The target was a VapC family toxin from a type II toxin-antitoxin system of an Actinomycetes bacterium.

Target sequence: MVRQTLPAAREAGSATPRPAFLGLHQRGSRLTLYLDASALVKAFLSEPGSDTVLGLLEEAEPRCTSRLSFVECHASFARGQRDERVTSKEVATLIRDFARRWSDLIVVELDGRVGERAGELAHRYWLRASDAIHLASALQLAGDTPPSLRFACWDRRLWEVAGVVGFTRVPEALA

The site was a mostly helical surface, running from R67 to Q81 and from V91 to S103, with the loop residues E109 and L110 nearby. The binder was a 78-residue minibinder with two helices.

Starting sequence: NDEEEEEINFALNQVKQEISYAENELKQLESMLKDAEDDGDEDEKIVLKALIEHAKEELKILKFVKAILEEEKEEVEE

Predicted structure:
Amino acid sequence: MVRQTLPAAREAGSATPRPAFLGLHQRGSRLTLYLDASALVKAFLSEPGSDTVLGLLEEAEPRCTSRLSFVECHASFARGQRDERVTSKEVATLIRDFARRWSDLIVVELDGRVGERAGELAHRYWLRASDAIHLASALQLAGDTPPSLRFACWDRRLWEVAGVVGFTRVPEALA
Amino acid sequence: NDEEEEEINFALNQVKQEISYAENELKQLESMLKDAEDDGDEDEKIVLKALIEHAKEELKILKFVKAILEEEKEEVEE
């Protein structure tokens, strides 16, 4: 996110996948999975697409998202409570379950490169800042080979732009 | 009970770390804004101010999650 400023945690390499993950060839049809918050939240709240996301999380390696997803998913849990779709006890359970799942994800930091690219994407494709950050984060992982990465999201605008920039999309078609 | 308290503490530690990350990034954004002000770069100032506002709003969400977990911890300890 932040242009030219190096987030201390990100520059220390804490979000960089270990070489073993990056050195694995995609043999056996396993591809890197990137989830935006709309996809990731489906692992915790029962919605259309949840079965797809749960299946992807079981088979994919590595499983990746943005640092931004942490707060976005919690915002979704809070909205579910405000809308009385989940109780206070259920929200506390969701928060604890999310903490365990989050520890298994590879997190792309919001560093200067991601931020600069997100700004360019937001201007070019008229994306919300969060959507642009997700696309920029996935591009940082994919480098020059976007088709080698599966981009999971259920927001139509973000899903469409993910295809334009070359990602393999999940789902393959939105209903 | 003890198992529930351990899960709450795990989540609390995680959200505290996320708050620390967000606070550090906010400090970096504020430093970049000061540099942009010194350089007179009006376009960069506008972008940085928007990013700072967004980061502050997200920090509020994280602190709300922390408060929920702290309340749950007190209830388990009773």

All structures and outcomes here were computational predictions, untested by experiment. Each candidate was made from the working design, the best so far, and compared with it. The first working design was the starting sequence, which could not be placed reliably on the target.

## Candidate 1: L69→W

In silico, the affinity of the L69→W variant declined relative to the working design. Tryptophan put a much bulkier side chain on the binder's second helix. Neither version had a dependable binding position, so contacts could not explain the decline, and L69 stayed.

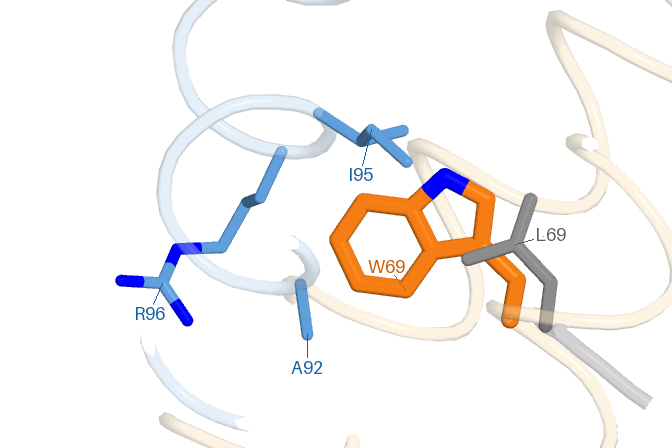
L69→W near target A92, I95 and R96, with the old side chain gray, the new one orange and target residues blue. Here and below, any dashes link polar atoms that lie close in one sampled model; some don't hold up in repeat predictions, and the text doesn't count them.

## Candidate 2: I68→V

The complex with the I68→V variant was predicted to be tighter than that with the working design. The binder now settled into a defined position, with V68 on its second helix resting against target A92 and I95. Valine keeps isoleucine's branched, nonpolar character but is one carbon smaller, which may have let the helix sit closer to this patch. This became the working design.

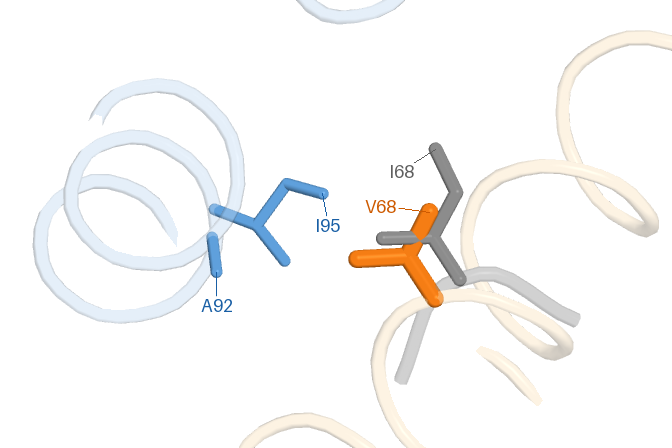
I68→V with target A92 and I95.

## Candidate 3: Q14→W and E18→D

With Q14→W and E18→D installed, the binder was expected to be far inferior. On its first helix, Q14 had lain against target F70, A99 and W102 and hydrogen-bonded to the backbone of A99. Binder E18 had touched target R67 and F70, forming a salt bridge with the arginine. The variant lost its defined position. A large ring at 14 or a shorter acid at 18 could have been responsible, and both were discarded.

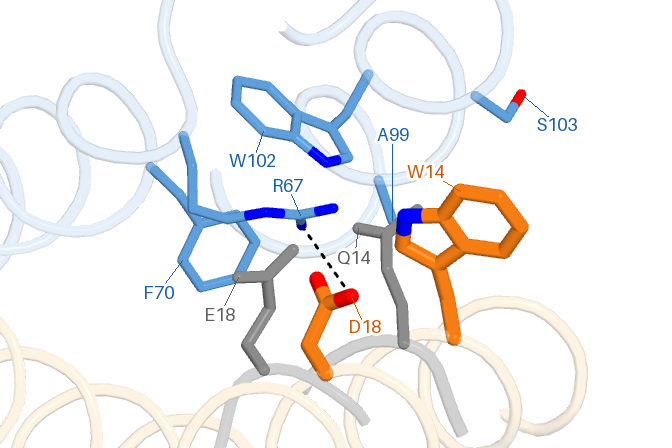
Q14→W and E18→D with target R67, F70, A99, W102 and S103.

## Candidate 4: E25→P and E72→K

Computed affinity fell sharply with E25→P and E72→K, and the binder could no longer be placed with confidence. Binder E25 had only grazed target L110, but proline could have distorted the first helix. On the second helix, E72 had formed a salt bridge with target R96, and lysine would set one positive charge against another. Either explanation was plausible, and neither mutation was kept.

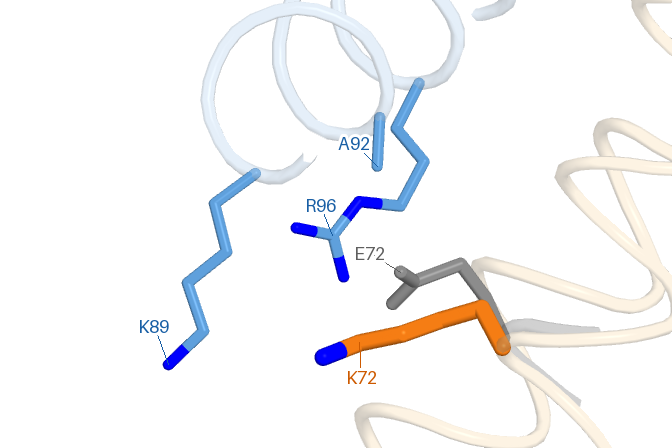
E72→K with target K89, A92 and R96.

## Candidate 5: I8→L

The I8→L variant was modelled as binding less tightly than the working design. I8, on the binder's first helix, had made only marginal contact with target R96, yet its isomer left the binding position uncertain. So faint a contact did not account for the loss. Isoleucine stayed.

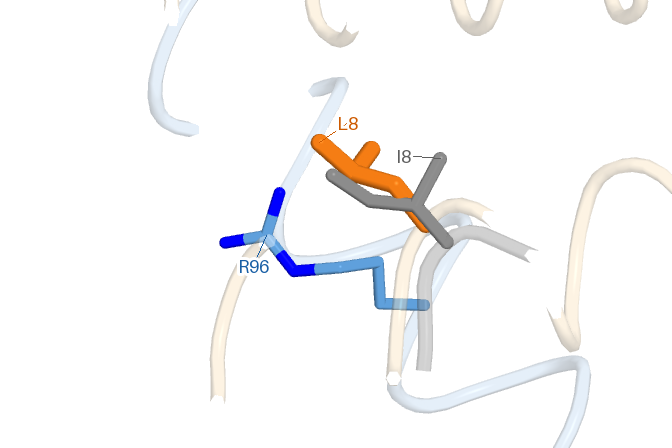
I8→L with target R96.

## Candidate 6: E18→D

With E18→D alone, the binder was predicted to be inferior, and it lacked a reliable position. Aspartate kept the negative charge but had one methylene less, which may have disturbed glutamate's salt bridge to target R67 and its packing against F70 in this design. The loss was smaller than in candidate 3, suggesting that Q14→W had added harm there. E18 was retained.

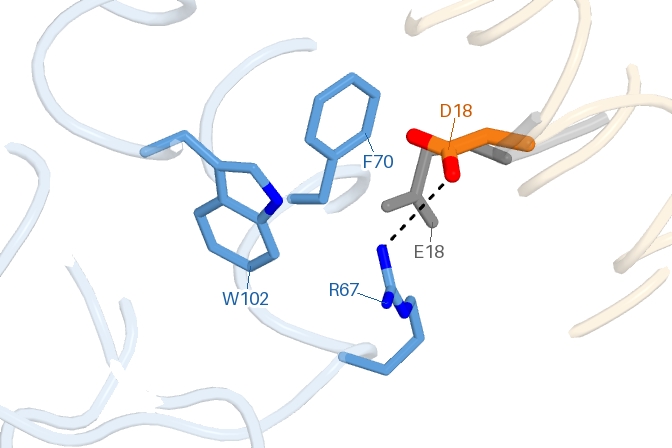
E18→D with target R67, F70 and W102.

## Candidate 7: Q14→H

In silico, Q14→H lowered affinity greatly. Glutamine's fit against target F70, A99 and W102, including its backbone hydrogen bond, gave way to an unresolved complex. Both histidine and tryptophan had now appeared in poor candidates, so a rigid, flat ring probably suited this space badly. The working design was unchanged.

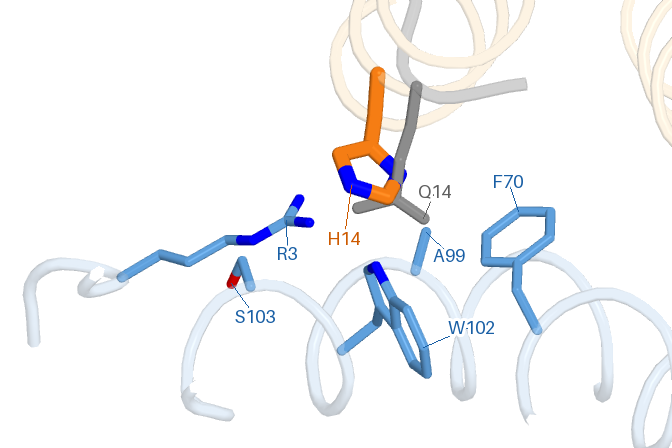
Q14→H with target R3, F70, A99, W102 and S103.

## Candidate 8: A11→K and Y21→M

The complex carrying A11→K and Y21→M was predicted to be much looser. On the binder's first helix, A11 had brushed target I95 and A99, while Y21 had leaned on target R67. No dependable arrangement survived. Lysine may have been too long and too positive for this arginine-rich surface, or methionine may have been a poor substitute for a ring against R67. The effects could not be separated, and both mutations were dropped.

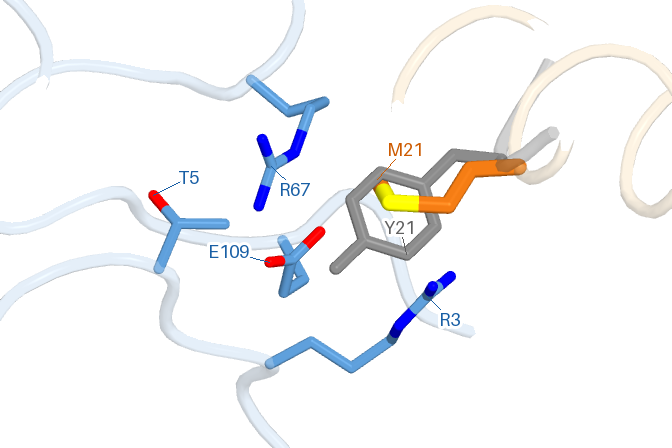
Y21→M, with the variant laid onto the earlier design's pose, near target R3, T5, R67 and E109.

## Candidate 9: E7→Y

With E7→Y installed, the binder was expected to be weaker. E7, early in the first helix, had formed a salt bridge with target R96. Neutral tyrosine could not supply that charge pairing, a likely reason the variant had no settled position. Glutamate stayed.

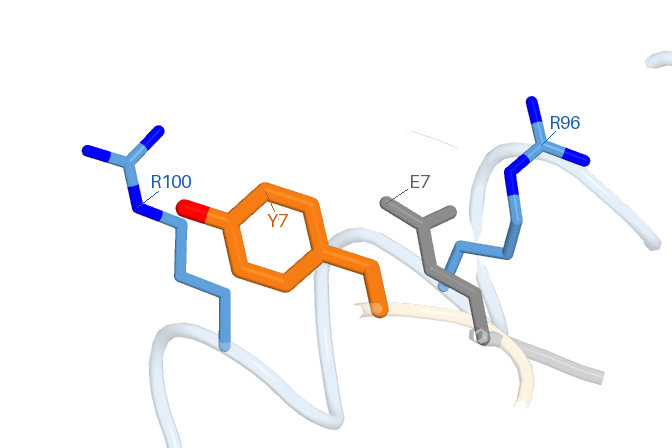
E7→Y with target R96 and R100.

## Candidate 10: L69→R

Computed affinity dropped steeply for L69→R, and the binder's placement became unreliable. L69 had made a nonpolar contact with target I95. Arginine brought a long, charged side chain to that hydrophobic spot, close to target R96. Together with the earlier tryptophan result, this suggested a preference for a nonpolar residue of moderate size. Leucine was kept.

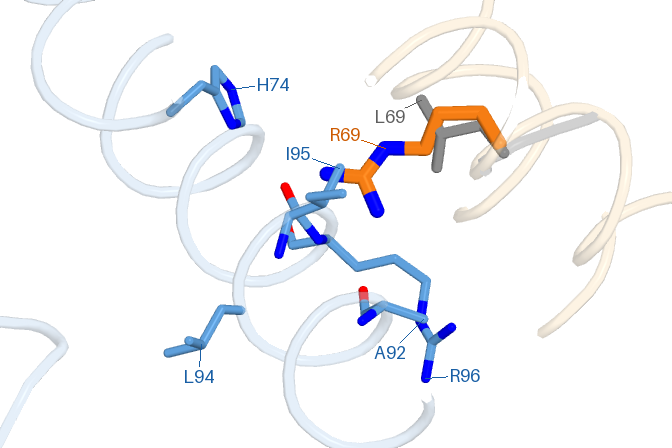
L69→R, with the variant laid onto the earlier design's pose, near target H74, A92, L94, I95 and R96.

## Candidate 11: V65→P

The V65→P variant was predicted to bind far more tightly than the working design. Proline touched the same target residues as valine had, H74 and I95. The gains came next door, where binder F64 now met target F77, Q81 and V91, while binder Y21 lost contact with target R67.

Proline lacks a backbone amide hydrogen and often bends a helix. Here it may have reshaped the second helix enough to bring the F64 ring onto a largely nonpolar patch. The mutation was carried forward.

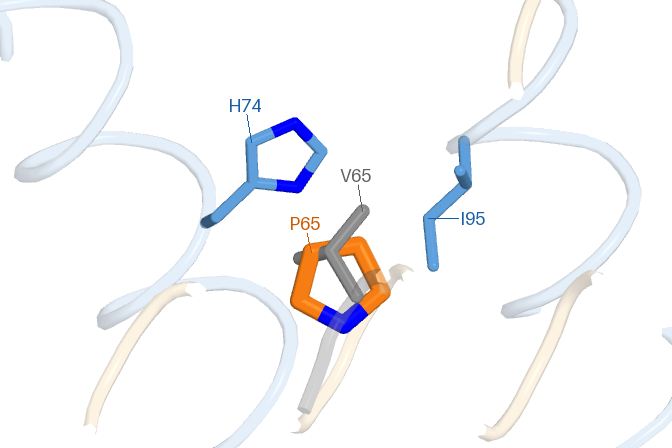
V65→P with target H74 and I95.

## Candidate 12: Q14→I and A22→F

With Q14→I and A22→F installed, the binder was modelled as superior. I14 kept contact with target F70 and A99, but gave up glutamine's backbone hydrogen bond and its contact with W102. Alanine at 22 had made no lasting contact, whereas F22 reached target R67 and V71. Elsewhere, binder E18 gained packing and a hydrogen bond with target W102, binder Y21 returned to target R67, and binder F10 left target A99.

A branched aliphatic residue plausibly fitted the hydrophobic space at 14 better than the rings had, and phenylalanine may have filled a gap at 22. Neither could be credited alone, and both entered the working design.

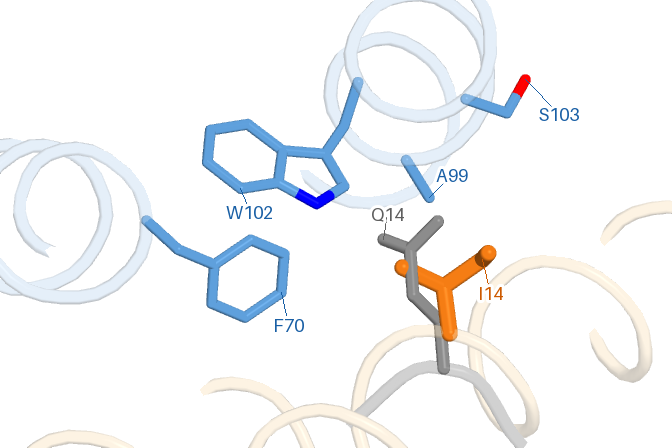
Q14→I with target F70, A99, W102 and S103.

## Candidate 13: E18→N and E58→F

In silico, affinity improved with E18→N and E58→F. N18 traded the salt bridge with target R67 for a hydrogen bond and stayed against F70, but lost contact with W102. On the second helix, E58 had touched target V71, and F58 covered both V71 and L68, a natural match of nonpolar surfaces. Binder I14 also gained target W102, and binder Y21 formed hydrogen bonds to target E109 and the backbone of L110.

Asparagine is about as short as aspartate, so length alone was unlikely to explain candidate 6. The neutral amide may have suited this altered interface, or F58 may have outweighed a cost at 18. Both mutations were carried forward.

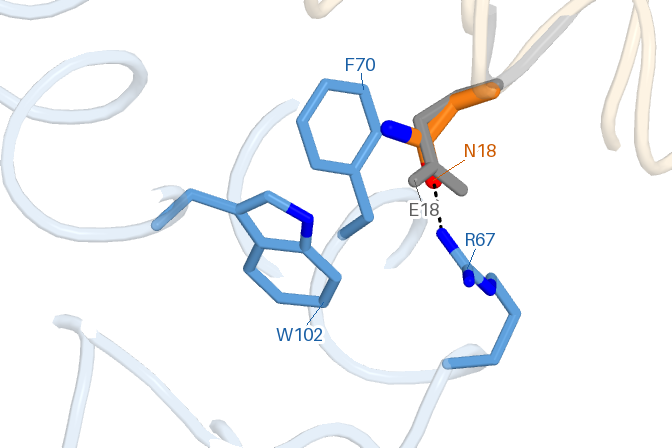
E18→N with target R67, F70 and W102.

## Candidate 14: E5→L and S31→G

The complex with E5→L and S31→G was predicted to be about as tight as that with the working design. Neither position on the binder's first helix engaged the target consistently, before or after, which probably explained the indifference. The mutations were not adopted.

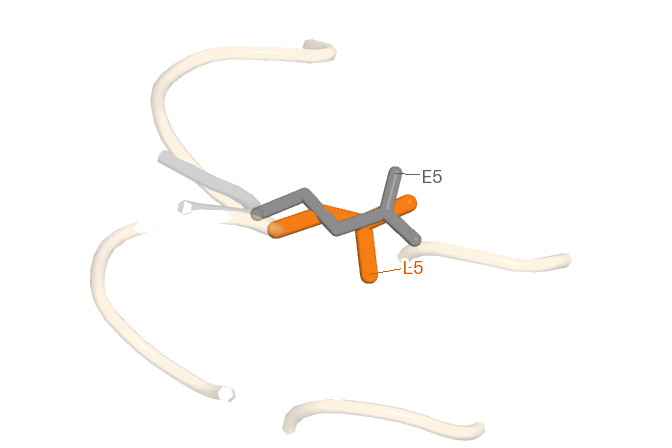
E5→L, with no target residue close enough to be drawn.

## Candidate 15: E25→L

With E25→L installed, the binder was expected to be roughly equivalent. By this stage E25, on the first helix, had no persistent target contact, and leucine found none either. The added hydrophobic surface apparently had nothing to bury itself against, and E25 stayed.

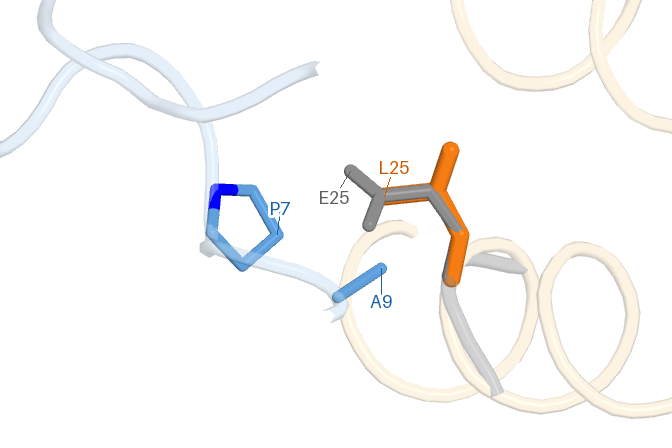
E25→L, with the old binder laid onto the new pose, near target P7 and A9.

## Candidate 16: E25→L and K60→E

Computed affinity with E25→L and K60→E was on par with the working design. Binder position 25 again stayed out of the interface, as did position 60 on the second helix. Even a charge reversal seemed to matter little without a partner on the target. Neither mutation was kept.

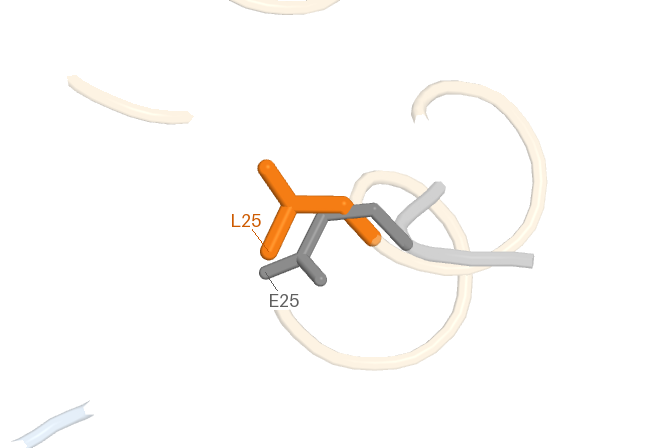
E25→L, with no target residue close enough to be drawn.

## Candidate 17: Y21→F and F22→I

The variant with Y21→F and F22→I was predicted to bind less tightly. F21 still lay against target R67, but without the hydroxyl it lost the hydrogen bonds to E109 and the L110 backbone. Binder F22 had spanned target R67, V71 and L110, whereas the smaller isoleucine only skimmed V71. Both losses probably contributed, in unknown shares, and Y21 and F22 were retained.

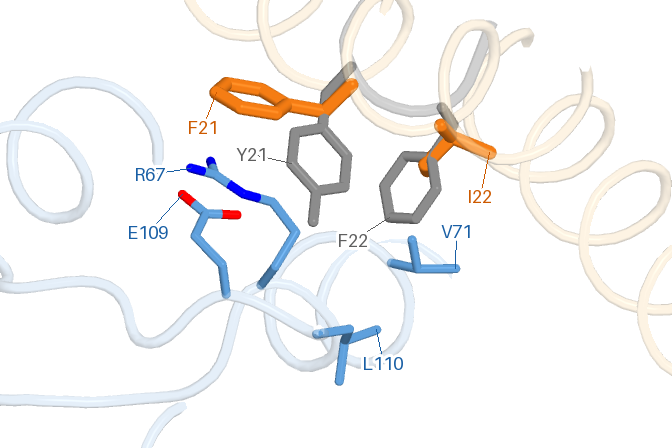
Y21→F and F22→I with target R67, V71, E109 and L110.

## Candidate 18: H54→D

With H54→D installed, the binder was modelled as about equivalent. This position on the second helix made no regular contact with the target as either histidine or aspartate, so the new charge apparently had little to act on. H54 stayed.

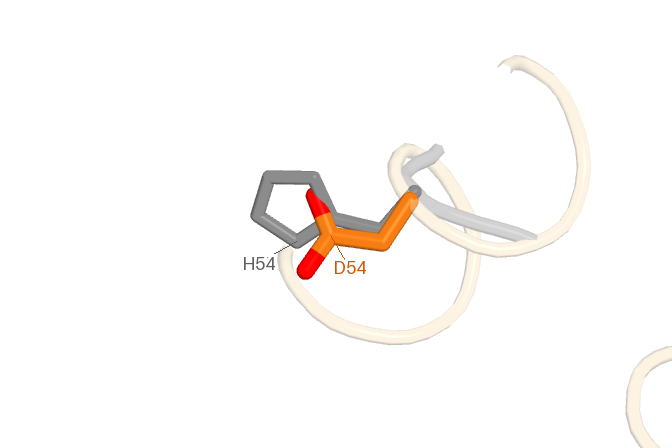
H54→D, with no target residue close enough to be drawn.

## The resulting design

The best design was candidate 13, carrying Q14→I, E18→N, A22→F, E58→F, V65→P and I68→V. It was predicted to bind far better than the start, with a confidently modelled interface.

Final sequence: NDEEEEEINFALNIVKQNISYFENELKQLESMLKDAEDDGDEDEKIVLKALIEHAKEFLKILKFPKAVLEEEKEEVEE

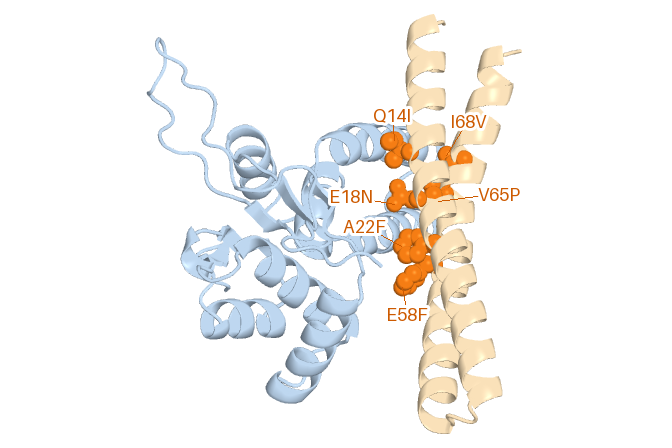
The whole final complex, with the target pale blue, the binder pale orange and side chains that differ from the start as orange spheres.

## What the target wanted

The predictions favored a broad hydrophobic face built from both binder helices. On the first, aliphatic I14 lay against target F70, A99 and W102, V15 against F70, and aromatic F22 across R67, V71 and L110. On the second, F58, I61 and L62 clustered around target V71, while F64 reached A78, Q81, V91 and I95. Proline at 65, valine at 68 and leucine at 69 surrounded target I95. P65 and V68 had the clearest support, since each improved predicted binding on its own.

Around this core, the predictions favored polar partners for the target's charged residues. Binder E7 ended up paired with target R100, and binder E72 with target R96. Binder N18 hydrogen-bonded to target R67, and the hydroxyl of binder Y21 reached the loop at E109 and L110.

They disfavored flat rings at binder position 14, tryptophan or arginine at 69, aspartate at 18, leucine at 8 and tyrosine in place of the acid at 7. Lysine at 11 or 72, proline at 25 and replacements of Y21 or F22 also appeared in poorer candidates, though only in paired mutations. The other changes tried away from the interface, at 5, 25, 31, 54 and 60, offered no predicted gain.